Biochemist: Which surface does this nanobody cover?

Structural biologist: A mostly helical face of Cmr5, a CRISPR type III-B protein from Kyrpidia, where a hydrophobic patch adjoins a charged stretch. Both the complexes and their binding outcomes are computed predictions, not measurements.

Biochemist: The target sequence is: MQTRQQQWARDVYEKIDRVEKRSREEQKDYGRICVSFPALLHASGLCQAVAFCQAKGSAPGREHFIQFLNDLADTVGVDHSWTVAREADLVQYMRLTQRVMQAATWYKRYAEAILKVQPGED

The starting nanobody, our initial lead, is: QVQLVESGGGLAKPGGSLRLSCVATGTIISSFKAGWYRQAPGKDRELVAEINEEGSTNYADSVKGRFTISRDDAKNAVYLQMSDLKSEDTAVYYCNIRRLPFSGNYPLLLSYWGQGTRVTVSS

Folding the sequences together gives this model.
């Protein structure tokens, strides 16, 4: 019955599978964001969680933050700018936040299972 | 119950060859991506080679040109031909099969590992 969940699980699996082909250091960097993002989203809300990753990803050697945001945006069907997180009205913002949390849970799940990144590895 | 049994490891000299085998029981591997991973003492497990359901392969840079992964779905087996072995190839080698089934409302990743087979390359 859950066609969206199946599509997102497939999409996230393919993205995590591509990350597994990179260096172990890159896998750990990307995986740590995957594992930690649901808690960041829950604690800070969507707009601040995205802004945090955008700020971190502006530094050299931290491109994996932007890569994760781009992948997540592709999964939930928003532009890579994430402008919608700042400009949506309250109802649309809350709906987007719920969709993003659901997708981010697949990223965490597969980062743990495939990349072998454990919770609490910051 | 799904089991993967690796064999073919052992002692080799630099420049030598080994052929690893992984035979699955309890499932049919034709719908799985298969892979070989290795873990040297004190290091993280790393992907060595993989082969998807359609036969497309991917290799770690450190083994490209020296190792060849293959599958025989009729024998329910995956192989790693290792040539031009180097001391850096010393590790325990693990077979993995995985696929993303869709079951119920929440798709679950199926992933199975073998017990490992030791490869030692020493002069």
């Amino acid at each position: 019955m859950q066609t969206r969940q199946q599509q997102w699980a497939r999409d996230v699996y393919e993205k995590i599978d591509r990350v597994e082909k990179r260096s172990r250091e890159e896998q750990k960097d990307y995986g740590r964001i995957c594992v930690s993002f649901p808690a960041l989203l829950h604690a800070s809300g969507l707009c601040q969680a995205v802004a945090f990753c955008q700020a971190k990803g502006s530094a050299p050697g931290r491109e994996h933050f932007i890569q994760f945001l781009n992948d997540l945006a592709d999964t939930v069907g928003v532009d890579h700018s994430w402008t919608v997180a700042r400009e949506a009205d309250l109802v649309q913002y809350m709906r987007l936040t719920q969709r993003v949390m659901q997708a981010a849970t697949w990223y965490k799940r597969y980062a743990e299972a495939i990349l072998k990144v454990q919770p609490g590895e910051d | 119950q799904v089991q993967l049994v690796e064999s073919g490891g052992g002692l080799a000299k630099p420049g030598g060859s080994l052929r690893l085998s992984c035979v699955a029981t309890g499932t049919i591997i034709s719908s799985f991506k298969a892979g070989w991973y290795r873990q040297a003492p004190g290091k993280d497990r790393e992907l060595v080679a993989e082969i998807n359901e359609e036969g497309s392969t991917n290799y770690a840079d450190s083994v490209k040109g020296r190792f060849t992964i293959s599958r025989d779905d009729a024998k329910n087996a995956v192989y790693l031909q290792m040539s031009d072995l180097k001391s850096e190839d010393t590790a325990v080698y693990y077979c993995n099969i995985r696929r993303l089934p869709f079951s119920g409302n929440y798709p679950l990743l199926l992933s199975y590992w073998g017990q490992g087979t030791r490869v030692t390359v020493s002069s």

Numbering is sequential along each chain, with no antibody scheme. What does N58S+L109Y do to the binder?

Structural biologist: N58, in CDR2, rests against target K21, and L109, in CDR3, against target Y13, Y110 and I114. Computed binding drops sharply. No reliable pose emerges. Tyrosine may be too bulky for leucine's site, though either replacement could be responsible.

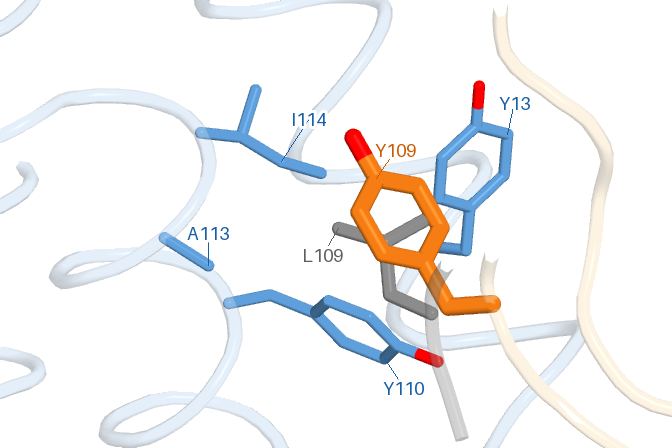
L109Y beside target Y13, Y110 and I114, with the old side chain gray, the new one orange and target residues blue. The close-ups each come from a single predicted structure, whose polar contacts are dashed; the text goes by what most predictions agree on, which may be fewer bonds.

Biochemist: What about P107K+L109P?

Structural biologist: Alongside L109, CDR3's P107 contacts target Q6, A9 and W106. This mutant is a far poorer predicted binder. Its placement is uncertain, but lysine brings charge to a largely nonpolar surface, and the new proline could distort the loop.

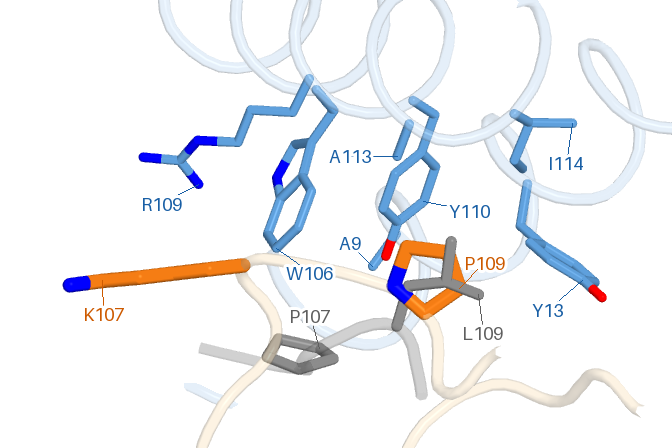
P107K+L109P near target A9, Y13, W106 and Y110.

Biochemist: And Y106R+L109S?

Structural biologist: Binder Y106 only grazes target W106, while L109 occupies the hydrophobic patch. The modelled interaction gets much weaker. With no dependable pose, I can only infer that serine is too small and polar to stand in for leucine.

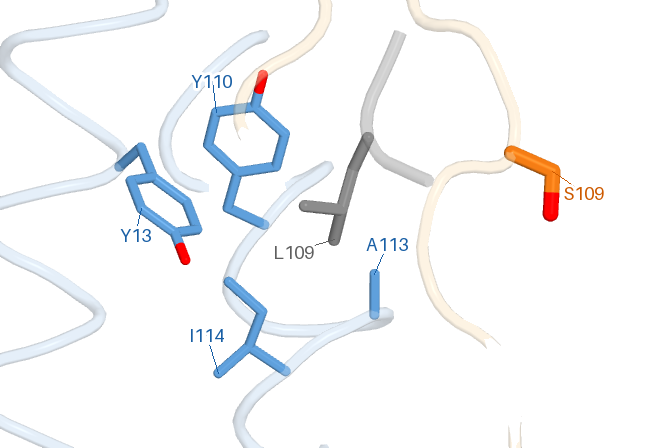
L109S overlaid on the lead's pose, with target Y13, Y110 and I114.

Biochemist: How does S103E+G104A+N105D fare?

Structural biologist: In this part of CDR3, S103 has no lasting contact, G104 brushes target Q6, and N105 lies against target Q2. The set is predicted to be harmless, but is not kept. Binder A104 and F102 gain backbone hydrogen bonds to target Q6, and P107 gains one to target Y110, while packing by F102 and residue 105 diminishes. These changes may cancel.

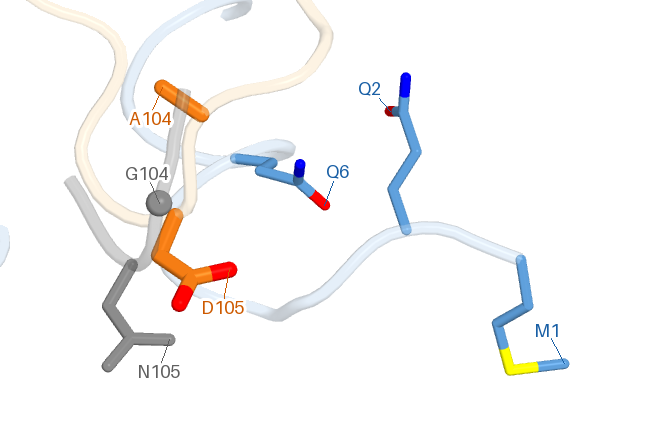
G104A+N105D beside target M1, Q2 and Q6.

Biochemist: What happens with N58P+L100T+P107R?

Structural biologist: N58 meets target K21, CDR3's L100 meets target R10 and Y13, and P107 meets target Q6, A9 and W106. The modelled interface deteriorates severely. The binder cannot be placed reliably. Lost nonpolar packing and a backbone constrained by the new proline are both plausible causes.

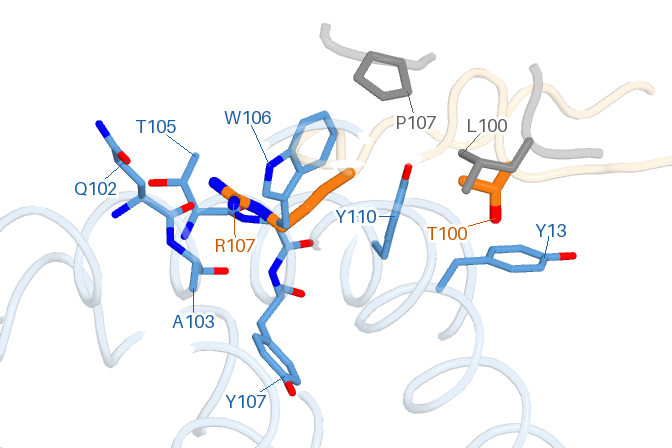
L100T+P107R overlaid on the lead's pose, with target Y13, W106 and Y110.

Biochemist: And K33H+E50S?

Structural biologist: K33, in CDR1, forms a salt bridge with target D17, and E50, in CDR2, forms one with target K21. Each also sits near like charge. Computed binding goes down. Both new residues make only glancing contact, although binder R98 gains a bridge to target D17 and trades packing on target Y13 for a hydrogen bond. The original bridges seem to outweigh the nearby repulsion.

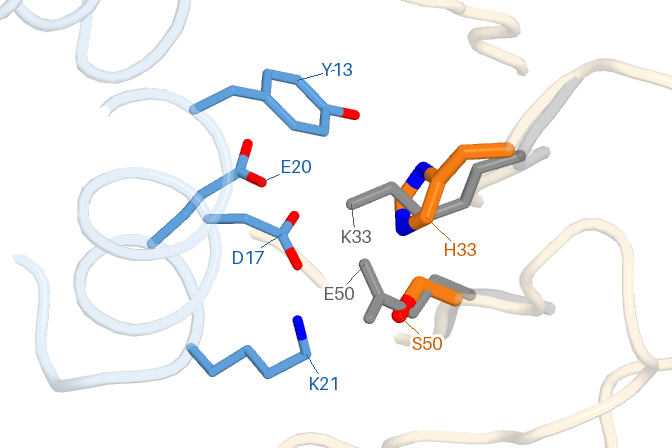
K33H+E50S facing target Y13, D17, E20 and K21.

Biochemist: What does Y106D+L109E give?

Structural biologist: Y106 skims target W106, and L109 sits among target Y13, Y110 and I114. The pair is predicted to be very harmful. No trustworthy pose results; I suspect the cost of burying glutamate's charge in that patch.

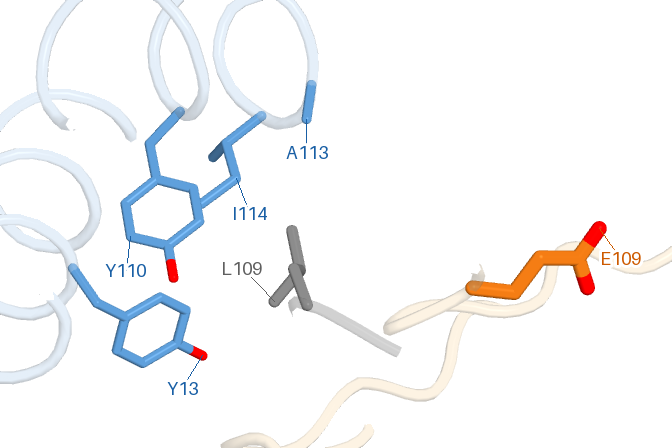
L109E overlaid on the lead's pose, with target Y13, Y110 and I114.

Biochemist: How about F102H+N105W?

Structural biologist: In CDR3, F102 leans on target Q6 and R10, and N105 on target Q2. Computed binding is about level, so the current lead stays. Both new side chains merely brush target Q6. New hydrogen bonds, from the binder's P101 backbone to target R10 and from binder Y106 to target R109, may compensate.

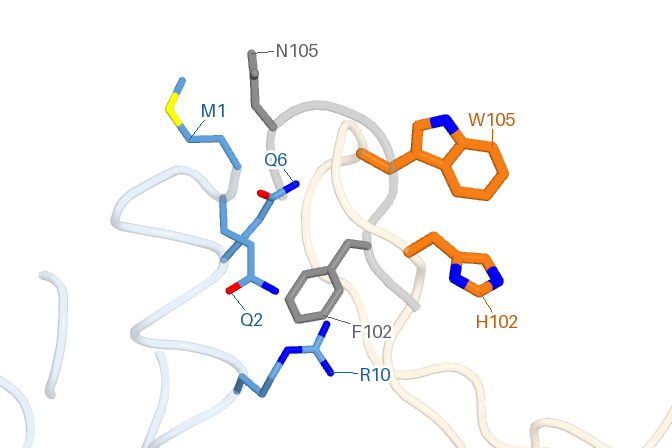
F102H+N105W near target Q2, Q6 and R10.

Biochemist: And L100I+F102W?

Structural biologist: L100 covers target R10 and Y13, and F102 covers target Q6 and R10. The modelled interaction gets weaker. The pose is too uncertain to explain why, but as both replacements remain hydrophobic, shape may matter.

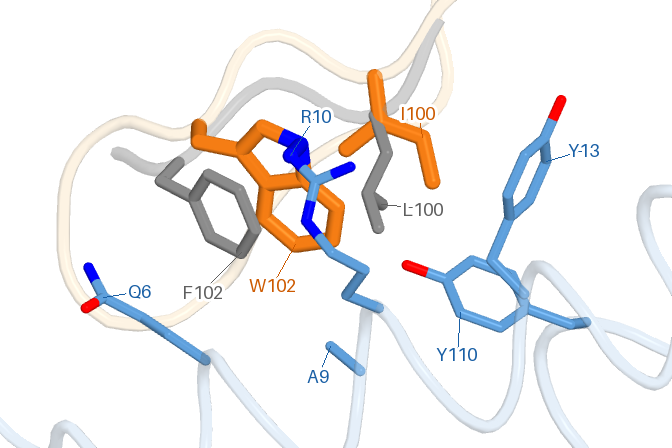
L100I+F102W with target Q6, R10 and Y13.

Biochemist: What comes of N52D+N58Y+R99G?

Structural biologist: N58 touches target K21, while N52 in CDR2 and R99 in CDR3 have no consistent partner. This is a better predicted binder and becomes the current lead. Y58 lies against target K21 and hydrogen-bonds to its backbone. D52 stays free, G99 grazes target Y13, and binder R98 now reaches target I114. Tyrosine's reach or glycine's flexibility could help, but their effects are not separated.

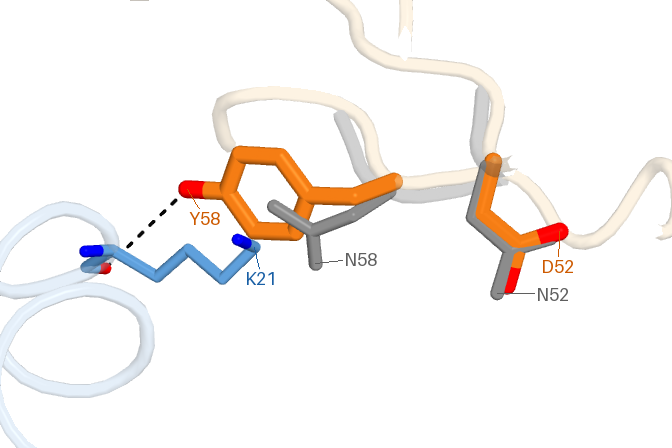
N52D+N58Y shown with target K21.

Biochemist: From that lead, what about F102Y+Y106F?

Structural biologist: Here F102 rests on target Q6, and Y106 has no stable contact. The modelled interaction holds steady, and neither replacement is retained. Y102 adds packing and a hydrogen bond with target Q2, and F106 settles against target W106. The contacts do not explain the lack of gain.

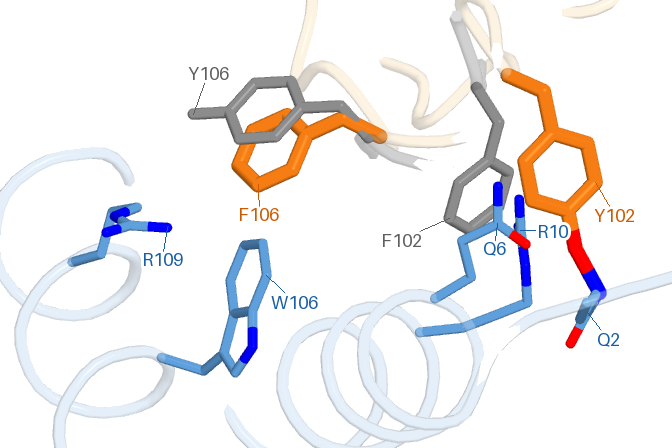
F102Y+Y106F near target Q2, Q6 and W106.

Biochemist: And L100V+N105L+L109N?

Structural biologist: L100 contacts target A9, R10 and Y13, with a backbone hydrogen bond to R10. N105 skims target T3 and Q6, and L109 fills its usual patch. Computed binding falls steeply. None of the new residues keeps a steady contact, though binder P101 now meets target Y13. Shortening one leucine and making the other polar probably loosens CDR3.

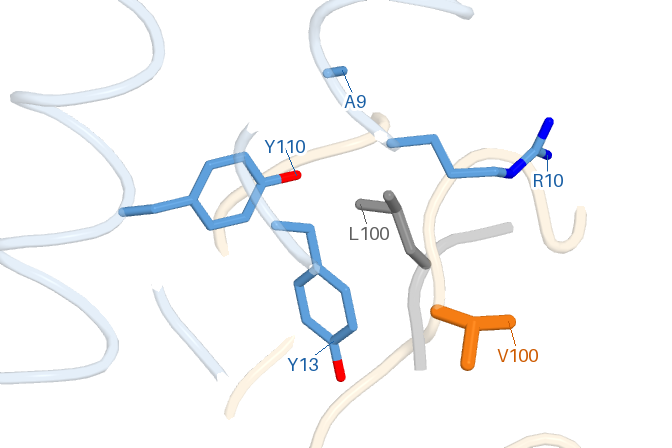
L100V with target A9, R10, Y13 and Y110.

Biochemist: What does P101Y+S111D do?

Structural biologist: Neither CDR3 residue consistently touches the target in the current lead. The modelled interface improves, and both replacements carry forward. Y101 still has no regular partner, while D111 lightly touches target A113 and K116. Attraction to that lysine is possible, but the contacts explain little.

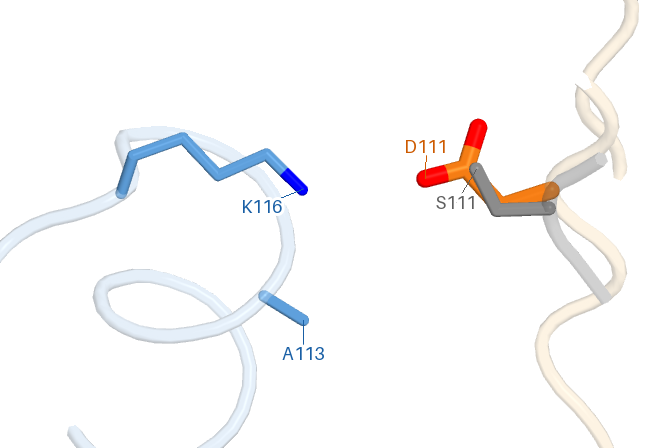
S111D beside target A113 and K116.

Biochemist: How does L100Y+F102D compare?

Structural biologist: L100 lies across target A9, R10 and Y13, and F102 across target Q6 and A9. This mutant is a poorer predicted binder. Y100 keeps those partners and adds a hydrogen bond to the backbone of target Q6, while D102 retains only Q6. Losing the phenyl ring or crowding position 100 may outweigh that bond.

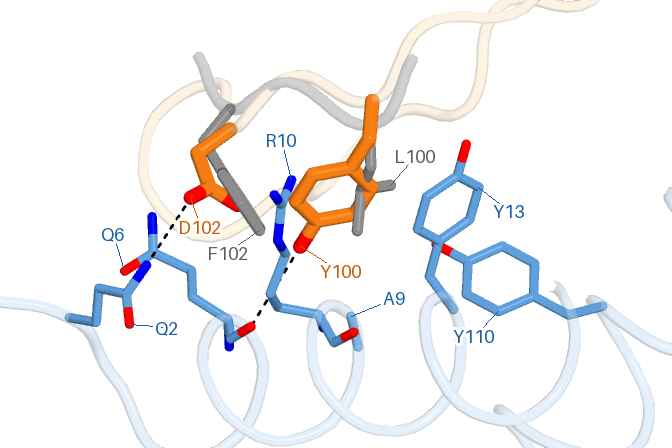
L100Y+F102D near target Q6, A9, R10 and Y13.

Biochemist: And Y106D+P107V?

Structural biologist: Y106 has no settled contact, and P107 sits on target A9 and W106. Computed binding goes up, making this the current lead. V107 preserves both contacts, and D106 gains a backbone hydrogen bond to target Q6. Valine may keep the nonpolar fit while freeing the backbone. Since Y106D is acceptable here, L109E looks the likelier cause of the earlier Y106D+L109E loss.

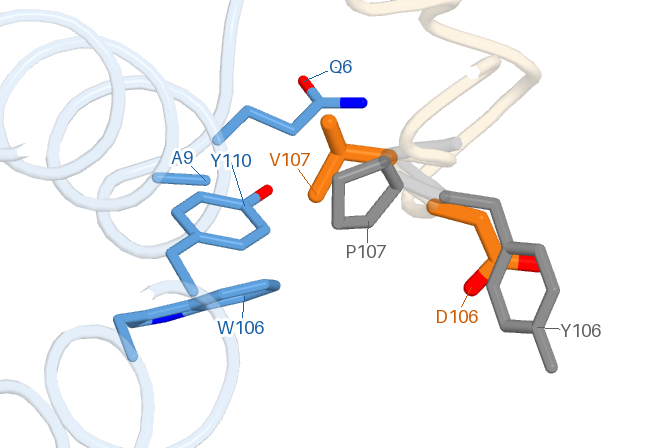
Y106D+P107V with target Q6, A9, W106 and Y110.

Biochemist: What about R98S+G99S+F102G?

Structural biologist: CDR3's R98 bridges to target E20 and presses against target Y13 and I114. G99 grazes that same Y13, and F102 contacts target Q6 and R10. The modelled interaction becomes far weaker. There is no convincing pose, plausibly because losing two large side chains removes both packing and a salt bridge.

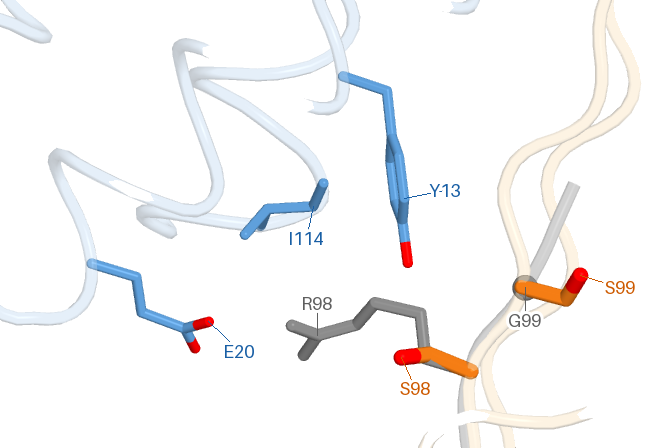
R98S+G99S overlaid on the lead's pose, with target Y13, E20 and I114.

Biochemist: Which design comes out best overall?

Structural biologist: The one carrying N52D+N58Y+R99G+P101Y+Y106D+P107V+S111D, a far better predicted binder than the start, with a confidently modelled interface.

Its sequence is: QVQLVESGGGLAKPGGSLRLSCVATGTIISSFKAGWYRQAPGKDRELVAEIDEEGSTYYADSVKGRFTISRDDAKNAVYLQMSDLKSEDTAVYYCNIRGLYFSGNDVLLLDYWGQGTRVTVSS

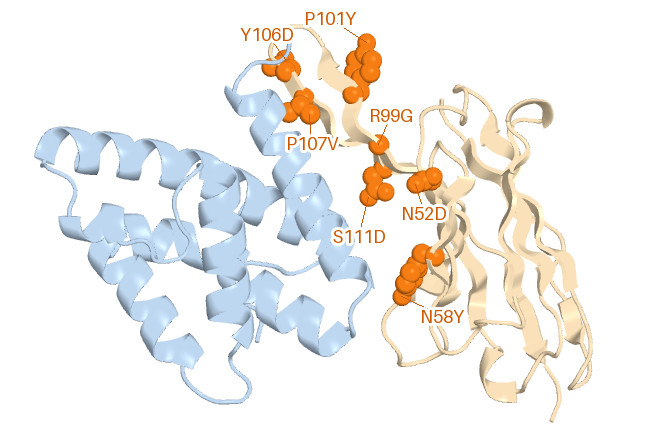
The whole final complex, with the target pale blue, the binder pale orange and side chains differing from the start as orange spheres.

Biochemist: So what does this target want from a binder?

Structural biologist: The predictions favor a nonpolar CDR3 core: L109 against target Y13, Y110 and I114, L100 against target R10 and Y13, and a compact residue such as V107 against target A9 and W106. They favor complementary charges beside it, with binder K33, R98 and E50 pairing with target D17, E20 and K21 respectively, and they accommodate Y58 along that lysine. The binder's framework adds Y37 at target E20 and D44 at target R24 and K28, though neither is varied.

Binder positions 103 to 106 are more permissive, and 102 seems to prefer a ring. Avoid giving up the salt bridges, replacing either leucine, or putting positive charge at 107, bearing in mind that all these preferences are inferred from combined replacements.